Q: The target is the uncharacterized protein MPN_294 from Mycoplasma pneumoniae: MDLLTTANKTPRIAKSRPVRIAIIITQKTNDLHATVPCFLWRKARYAVDLISAEAKASIMLEMGIHVRCDNTLSKTNFNQYTAAFIPHGNTTRLVEIDKLRKDLEKFVYKPKGPMRWLFSSGNGACVLKEFDLIAPDQLVTVQNEKEMVKLLGKNFIKQPVHVDKNIISCANSCGLTKFSFKVIEELSGIELARKTANLVDHIYKG

The starting design is a 91-residue minibinder: GEEERRAYLEELLETVDEFMEALREFGLDEMLAVAEEYRGLLEDEDKFDAFMEKIYALYNKVADELEYAQLQEVVRLIDQMVDLFEQMMDA

A model of the two together, with the target as the first chain:
């Protein structure tokens, strides 16, 4: 059974279940990419956890915002999440973490239950590619840098925000707001996305 | 096995007790009443499913009104109960 095809026929229990999103960060993760989606998804009343990929919960973001994450990778059970998000930033560090790769592989492969989502922004798609989490025919956007586009190869699409099966990707900081609302639309419907946008004085058309 | 299943049930009931304490602290009386009603019934899959259905319905009624830290804690405990129940059934 194709995991992605099965996930599009969501069981009723999955529709009732509170949305829970893990945002994976490390030292020097980009401040905007870590915090803007976190804020907007929390405004949608999703349970959003900042997960440190390091041994300590304390992370210093790229431009000096100090964050105490909600949990660390070593203590995280990804089975409890609807989605995992890899924001732009220190992806060279993230690809070195074998436990993260193994956890995300298990996370996306689930023979029963609702589809598990992966989100990326900026160079975060490079982590998905390096971990072999992008299907051969699946299109994902990435920061428009020569080496990143080359890494994605046939998986690359040039769009500010793109949805393909279980992956929602964002190319850069200019698209973060639209990306954040697109996630809400895909998980919970256009009405919640528009309601959430209105709460922060934004007009979201879809 | 039976010993593993029983250990998960014990952990589940400990988590339900933690959930009830959080619900009491947050003033979520309807959810607390449901948790109290079902606490002794959760080894039965049909009863656990009915419990979760009622909890999700009540959660969805109050989610917009909860302080964010309360929302985060309630959802964490709900997910932990589901995870422990699934492990119990697989044991």
């Amino acid at each position: 059974m194709d995991l992605l095809t099965t996930a599009n026929k969501t069981p009723r229990i999955a529709k009732s279940r509170p949305v829970r999103i893990a945002i994976i960060i490390t030292q020097k993760t980009n401040d905007l990419h870590a915090t803007v989606p976190c804020f907007l998804w929390r405004k949608a009343r999703y349970a959003v956890d900042l997960i440190s990929a390091e041994a300590k919960a304390s992370i210093m973001l790229e431009m000096g915002i100090h964050v105490r994450c909600d949990n660390t990778l070593s203590k995280t059970n990804f089975n409890q999440y609807t989605a995992a998000f890899i924001p732009h930033g220190n992806t060279t560090r993230l690809v070195e973490i074998d436990k993260l790769r193994k956890d995300l592989e298990k996370f996306v492969y689930k023979p029963k239950g609702p589809m598990r989502w992966l989100f990326s922004s900026g160079n975060g798609a490079c982590v998905l590619k390096e971990f072999d989490l992008i299907a051969p025919d699946q299109l994902v956007t990435v920061q428009n840098e020569k080496e990143m586009v080359k890494l994605l190869g046939k998986n690359f699409i040039k769009q500010p925000v793109h949805v393909d099966k279980n992956i929602i990707s964002c190319a850069n900081s200019c698209g973060l707001t639209k990306f954040s609302f697109k996630v809400i639309e895909e998980l919970s419907g256009i009405e919640l996305a528009r309601k959430t946008a209105n709460l922060v004085d934004h007009i979201y058309k879809g | 096995g039976e010993e593993e299943r029983r250990a998960y049930l014990e952990e589940l009931l400990e988590t339900v007790d933690e959930f009830m304490e959080a619900l009491r602290e947050f003033g979520l009386d309807e959810m607390l009443a449901v948790a109290e009603e079902y606490r002794g019934l959760l080894e039965d899959e049909d009863k656990f499913d009915a419990f979760m259905e009622k909890i999700y319905a009540l959660y969805n009624k109050v989610a917009d009104e909860l302080e964010y830290a309360q929302l985060q804690e309630v959802v964490r405990l709900i997910d932990q109960m589901v995870d422990l129940f699934e492990q119990m059934m697989d044991a």

How does it sit?

A: Its third and fourth helices face the target. Binder Tyr56, Tyr59 and Val75 gather around target Pro18, binder Tyr68 and Gln72 hydrogen-bond to the target's backbone, and binder Asp64 and Asp79 form salt bridges. All structures and binding changes here are computed predictions, not observations.

Q: What happens with aspartate in place of Ala63, tryptophan in place of Asp64, aspartate in place of Tyr68 and threonine in place of Asp83?

A: The original residues bond, respectively, to target Arg45; Lys195; Arg42, Tyr46 and Val48; and Asn77 and Asn79. This mutant is predicted to be severely damaging. It has no reliable placement, and no single mutation can be blamed.

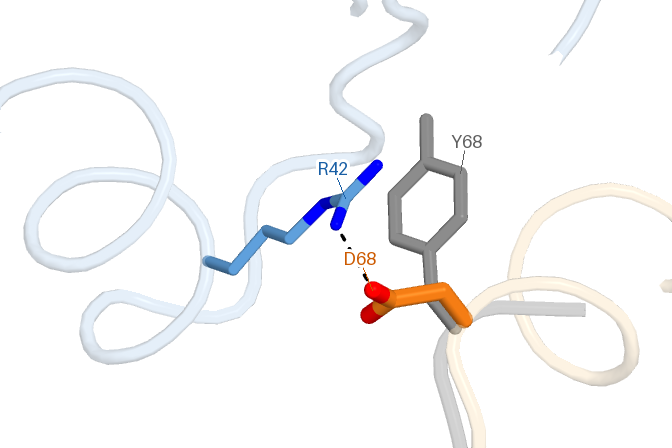
Aspartate in place of Tyr68 near target Arg42, with the old binder overlaid on the new pose, the old side chain gray, the new orange and the target blue. Dashes in these pictures mark polar contacts in a single prediction; only those that persist from model to model count as bonds in the text.

Q: And tryptophan in place of Leu66?

A: This loop residue hydrogen-bonds through its backbone to target Arg45. Predicted affinity decreases. The bond survives and the ring adds no contact. Binder Asp79 leaves target Gln80, but the cause is unclear.

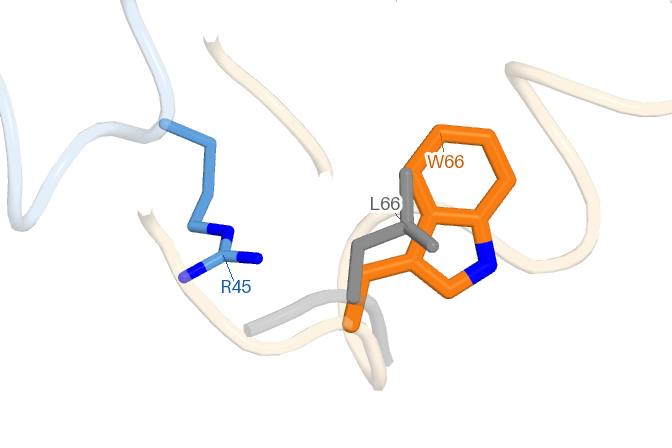
Tryptophan in place of Leu66, with target Arg45.

Q: What about tryptophan in place of Asp64, leucine in place of Val75, and valine in place of both Gln80 and Asp83?

A: On the target, Asp64 pairs with Lys195, Val75 touches Pro18 and Ala47, and Asp83 bonds to Asn77 and Asn79; binder Gln80 grazes target Gln80. The combination is predicted to be tolerated, without gain. The tryptophan lies against a target patch including Leu192 and Leu199, but the binder shifts and loses contacts with target Arg45 and Tyr46, perhaps cancelling any benefit.

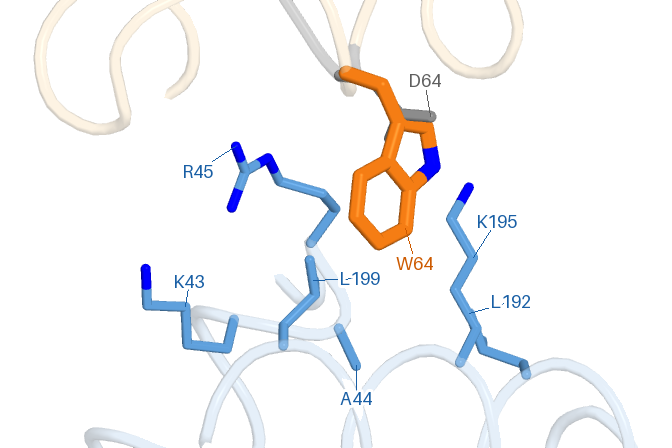
Tryptophan in place of Asp64, with target Arg45, Leu192, Lys195 and Leu199.

Q: Lysine in place of Gln72?

A: Gln72, on helix 4, hydrogen-bonds to target Asp49, Asp70 and the Val48 backbone. Predicted affinity hardly changes. Lysine forms salt bridges with both aspartates, possibly offset by the lost backbone bond and the positive target Arg42 nearby.

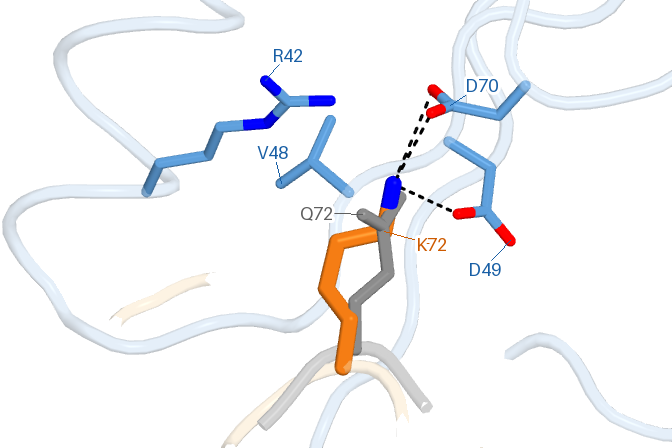
Lysine in place of Gln72, with target Arg42, Asp49 and Asp70.

Q: Tyrosine in place of Glu67?

A: Glu67, in the loop, only brushes target Arg45. The mutation is predicted to impair binding. Tyrosine gets no better hold, while binder Tyr59 leaves target Pro18 and binder Tyr68 loses its hydrogen bond to target Arg42, suggesting an indirect cost.

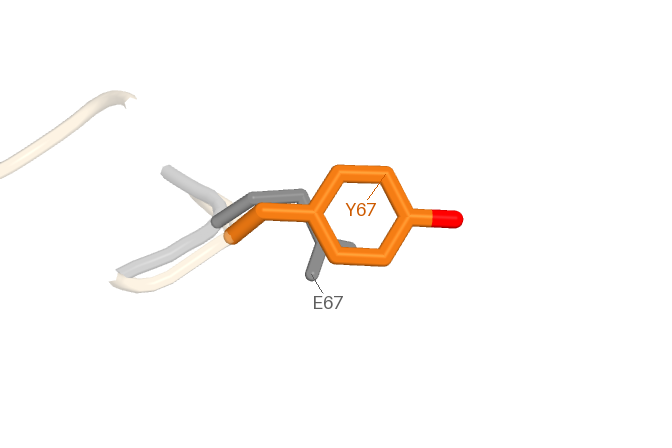
Tyrosine in place of Glu67, with no target residue close enough to draw.

Q: Suppose we have tyrosine in place of Asn60, tryptophan in place of Leu71, phenylalanine in place of Gln72 and aspartate in place of Arg76?

A: Asn60 skims target Ser16, Leu71 rests on target Arg45 and Ala47, Gln72 makes the bonds just described, and Arg76 touches target Arg20. Predicted affinity decreases sharply, and no dependable binding arrangement emerges. The added rings may crowd the interface, though their effects cannot be separated.

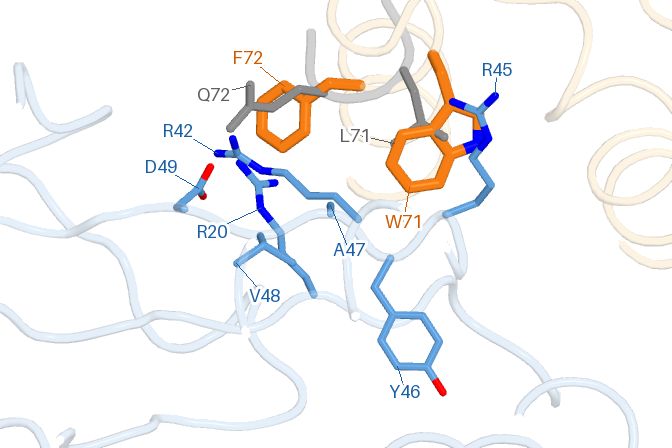
Phenylalanine in place of Gln72 and tryptophan in place of Leu71, with target Arg45, Ala47 and Asp49.

Q: Glutamate in place of Asp64?

A: Asp64, on helix 3, pairs with target Lys195. This mutation is predicted to boost binding, so the mutant replaces the starting design as the running best. The salt bridge persists, and binder Val82 and Glu86 now reach target Gln80. The longer side chain may let the binder settle differently.

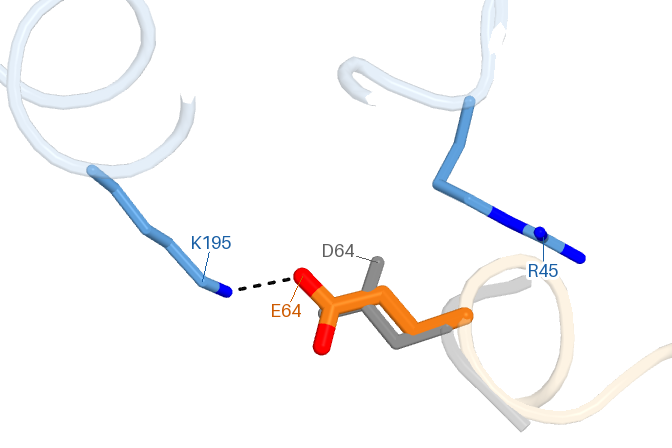
Glutamate in place of Asp64, with target Arg45 and Lys195.

Q: On that background, aspartate in place of Gln72?

A: Here Gln72 bonds to target Val48 and Asp49. The mutant is predicted to bind far more weakly. Aspartate loses those bonds and puts a negative charge beside target Asp49, making repulsion a likely cause.

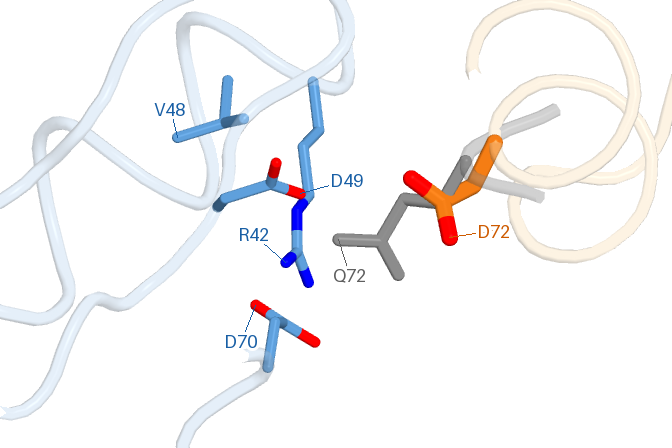
Aspartate in place of Gln72, with target Val48, Asp49 and Asp70.

Q: Glutamate in place of Tyr68?

A: Tyr68, on helix 4, lies against target Arg42 and bonds to the backbone of target Tyr46 and Val48. The change is predicted to be highly damaging, leaving no trustworthy pose. An acid presumably cannot replace both the ring's packing and the hydroxyl's hydrogen bonding.

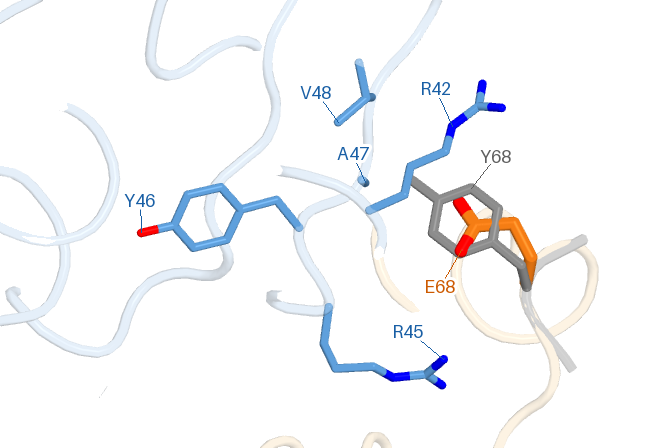
Glutamate in place of Tyr68, with target Arg42, Tyr46 and Val48.

Q: Methionine in place of Asp79?

A: Asp79, on helix 4, forms a salt bridge with target Arg20 and touches target Gln80. Predicted affinity increases, and Met79 joins Glu64 in the running best. Methionine nestles against target Arg17, Arg20 and Gln80. This site may prefer an uncharged residue, since stripping water from an acid can cost more than a salt bridge repays.

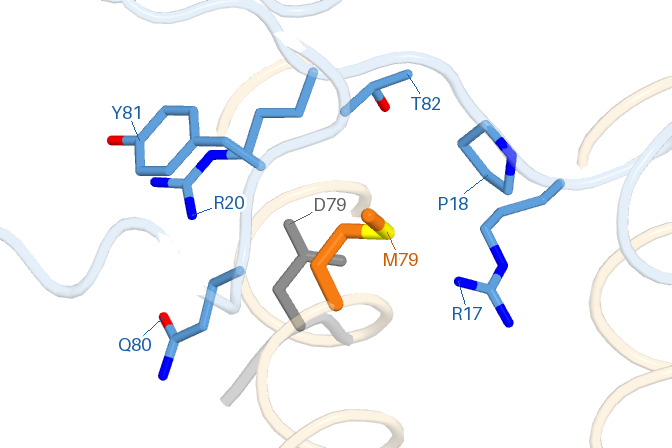
Methionine in place of Asp79, with target Arg17, Arg20 and Gln80.

Q: Arginine in place of Gln72?

A: Gln72 still bonds to target Val48 and Asp49. Predicted binding stays level with the running best. Arginine pairs with target Asp49 and Asp70 but, like lysine, gives up the backbone bond and approaches target Arg42, probably an even trade.

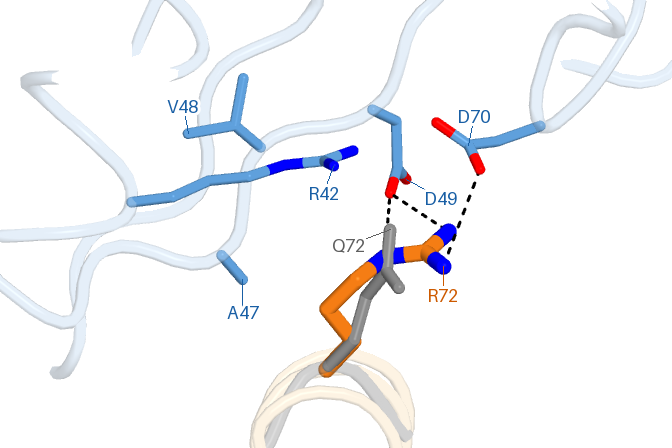
Arginine in place of Gln72, with target Arg42, Asp49 and Asp70.

Q: And tyrosine in place of Gln72?

A: The same glutamine bonds are at stake. Tyrosine is predicted to be tolerated, with no advantage. It hydrogen-bonds to target Arg20 and Asp49 and covers target Ala47, which may compensate for contacts its binder neighbours lose.

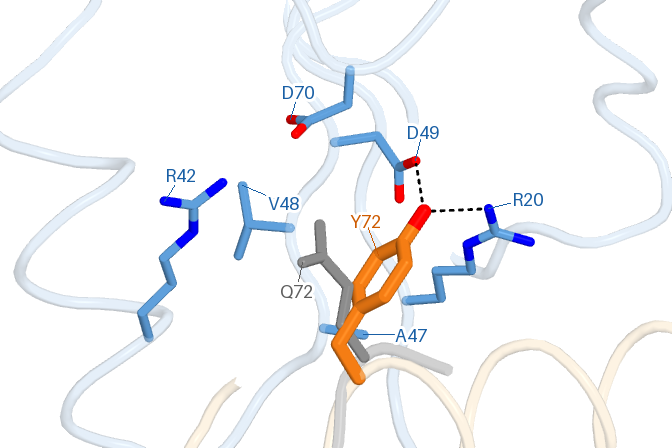
Tyrosine in place of Gln72, with target Arg20, Ala47 and Asp49.

Q: What of lysine in place of Glu30, glutamate in place of Ala50, glutamine in place of Ala69 and phenylalanine in place of Met79?

A: Only Met79 has lasting contacts, with target Arg17, Arg20 and Gln80. Predicted affinity is essentially unchanged, so none is kept. Phenylalanine newly reaches target Pro18, Val19 and Tyr81, while the other three stay unengaged. Broader contact brings no evident gain in this combination.

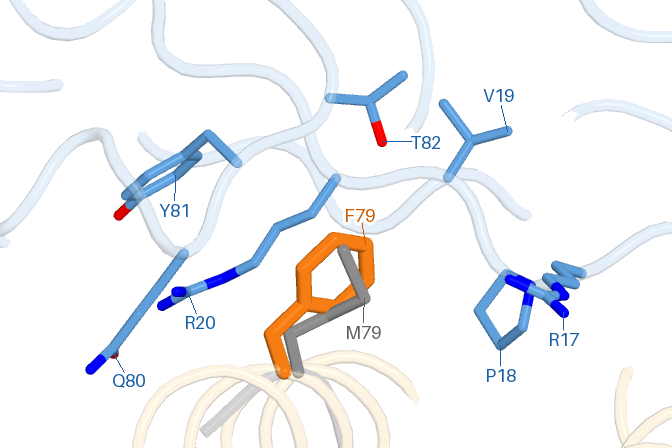
Phenylalanine in place of Met79, with target Pro18, Val19 and Tyr81.

Q: Alanine in place of Met79?

A: That trims the side chain lying across target Arg17, Arg20 and Gln80. The mutation is predicted to be neutral, and methionine stays. Alanine touches only target Gln80, suggesting that the earlier gain owes more to removing aspartate than to methionine's packing.

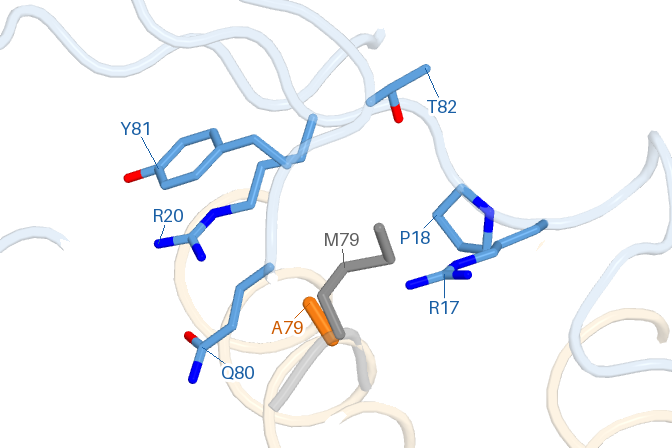
Alanine in place of Met79, with target Arg17, Arg20 and Gln80.

Q: How about glutamine in place of Tyr56, glutamate in place of Tyr59, threonine in place of Asn60 and leucine in place of Val75?

A: Both tyrosines and Val75 enclose target Pro18, and Asn60 bonds to the backbone of target Ser16. Together the mutations are predicted to diminish binding greatly. Leucine still contacts the proline, but glutamate scarcely does, glutamine bonds to target Arg12 instead, and threonine disengages. Losing the aromatic cover is a plausible cause, though no mutation is isolated.

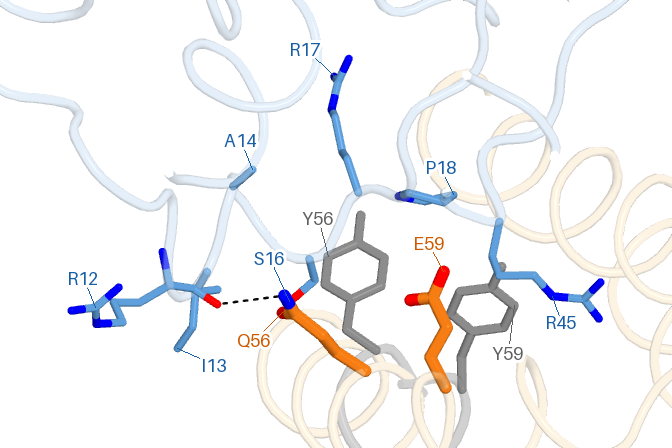
Glutamine in place of Tyr56 and glutamate in place of Tyr59, with target Arg12, Ser16, Arg17 and Pro18.

Q: And glutamate in place of both Ala50 and Lys61, arginine in place of Gln72 and phenylalanine in place of Met79?

A: Ala50 and Lys61, on helix 3, make no persistent contact; Gln72 bonds to target Val48 and Asp49, and Met79 meets target Arg17, Arg20 and Gln80. This mutant is predicted to bind slightly more tightly and becomes the running best. Arginine pairs with target Asp49 and Asp70, and phenylalanine lies against target Pro18, Arg20, Gln80 and Tyr81. Both also appear in neutral mutants, so the small gain belongs to the set.

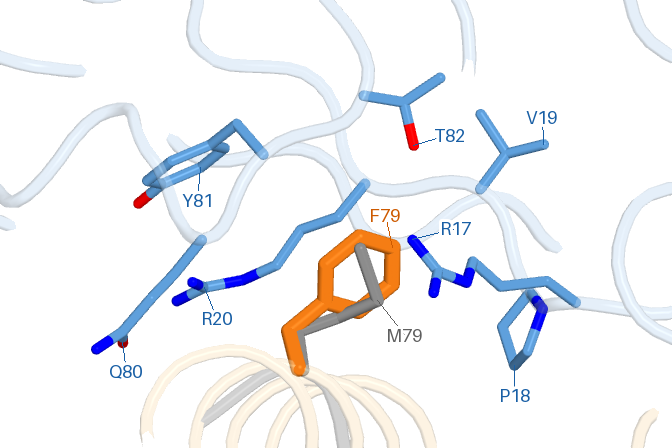
Phenylalanine in place of Met79, with target Pro18, Arg20, Gln80 and Tyr81.

Q: Aspartate in place of Glu64?

A: Glu64 pairs with target Lys195. The reversal is predicted to leave binding about the same, and glutamate is retained. Aspartate makes the same salt bridge, so the extra length seems to matter little on this background.

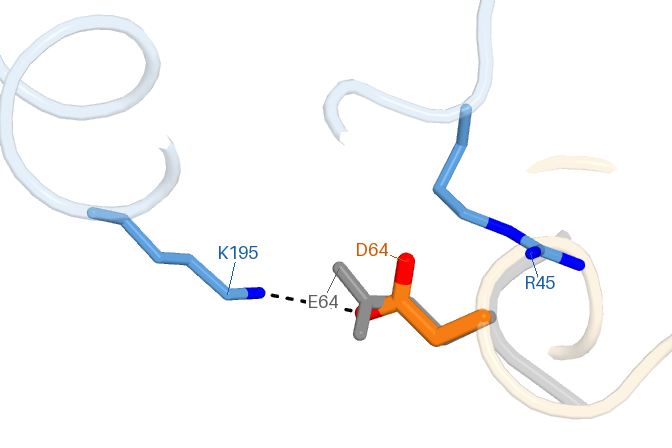
Aspartate in place of Glu64, with target Arg45 and Lys195.

Q: Which design comes out best overall?

A: The one carrying Glu50, Glu61, Glu64, Arg72 and Phe79, predicted to bind far more tightly than the start: GEEERRAYLEELLETVDEFMEALREFGLDEMLAVAEEYRGLLEDEDKFDEFMEKIYALYNEVAEELEYAQLREVVRLIFQMVDLFEQMMDA

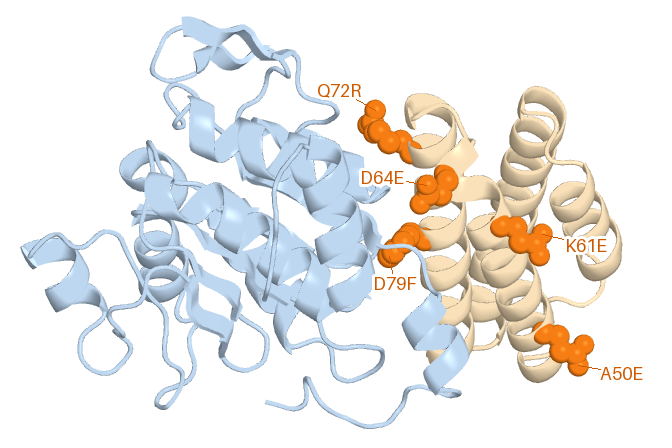
The whole final complex, with the target pale blue, the binder pale orange and side chains that differ from the start as orange spheres.

Q: What does this target want from a binder?

A: The predictions favor tyrosine at binder position 68, reaching the backbone of target Tyr46 and Val48. They also favor keeping binder Tyr56, Tyr59 and Val75 around target Pro18, though that evidence comes from combined mutations. Either acid at position 64 pairs with target Lys195, with glutamate ahead on one background only. Position 79 does better uncharged, and its size matters little. Position 72 accepts glutamine, lysine, arginine or tyrosine, all able to donate a hydrogen bond to target Asp49. The changes to avoid in the binder are aspartate at 72, glutamate at 68, and tryptophan at 66 or tyrosine at 67 in the loop.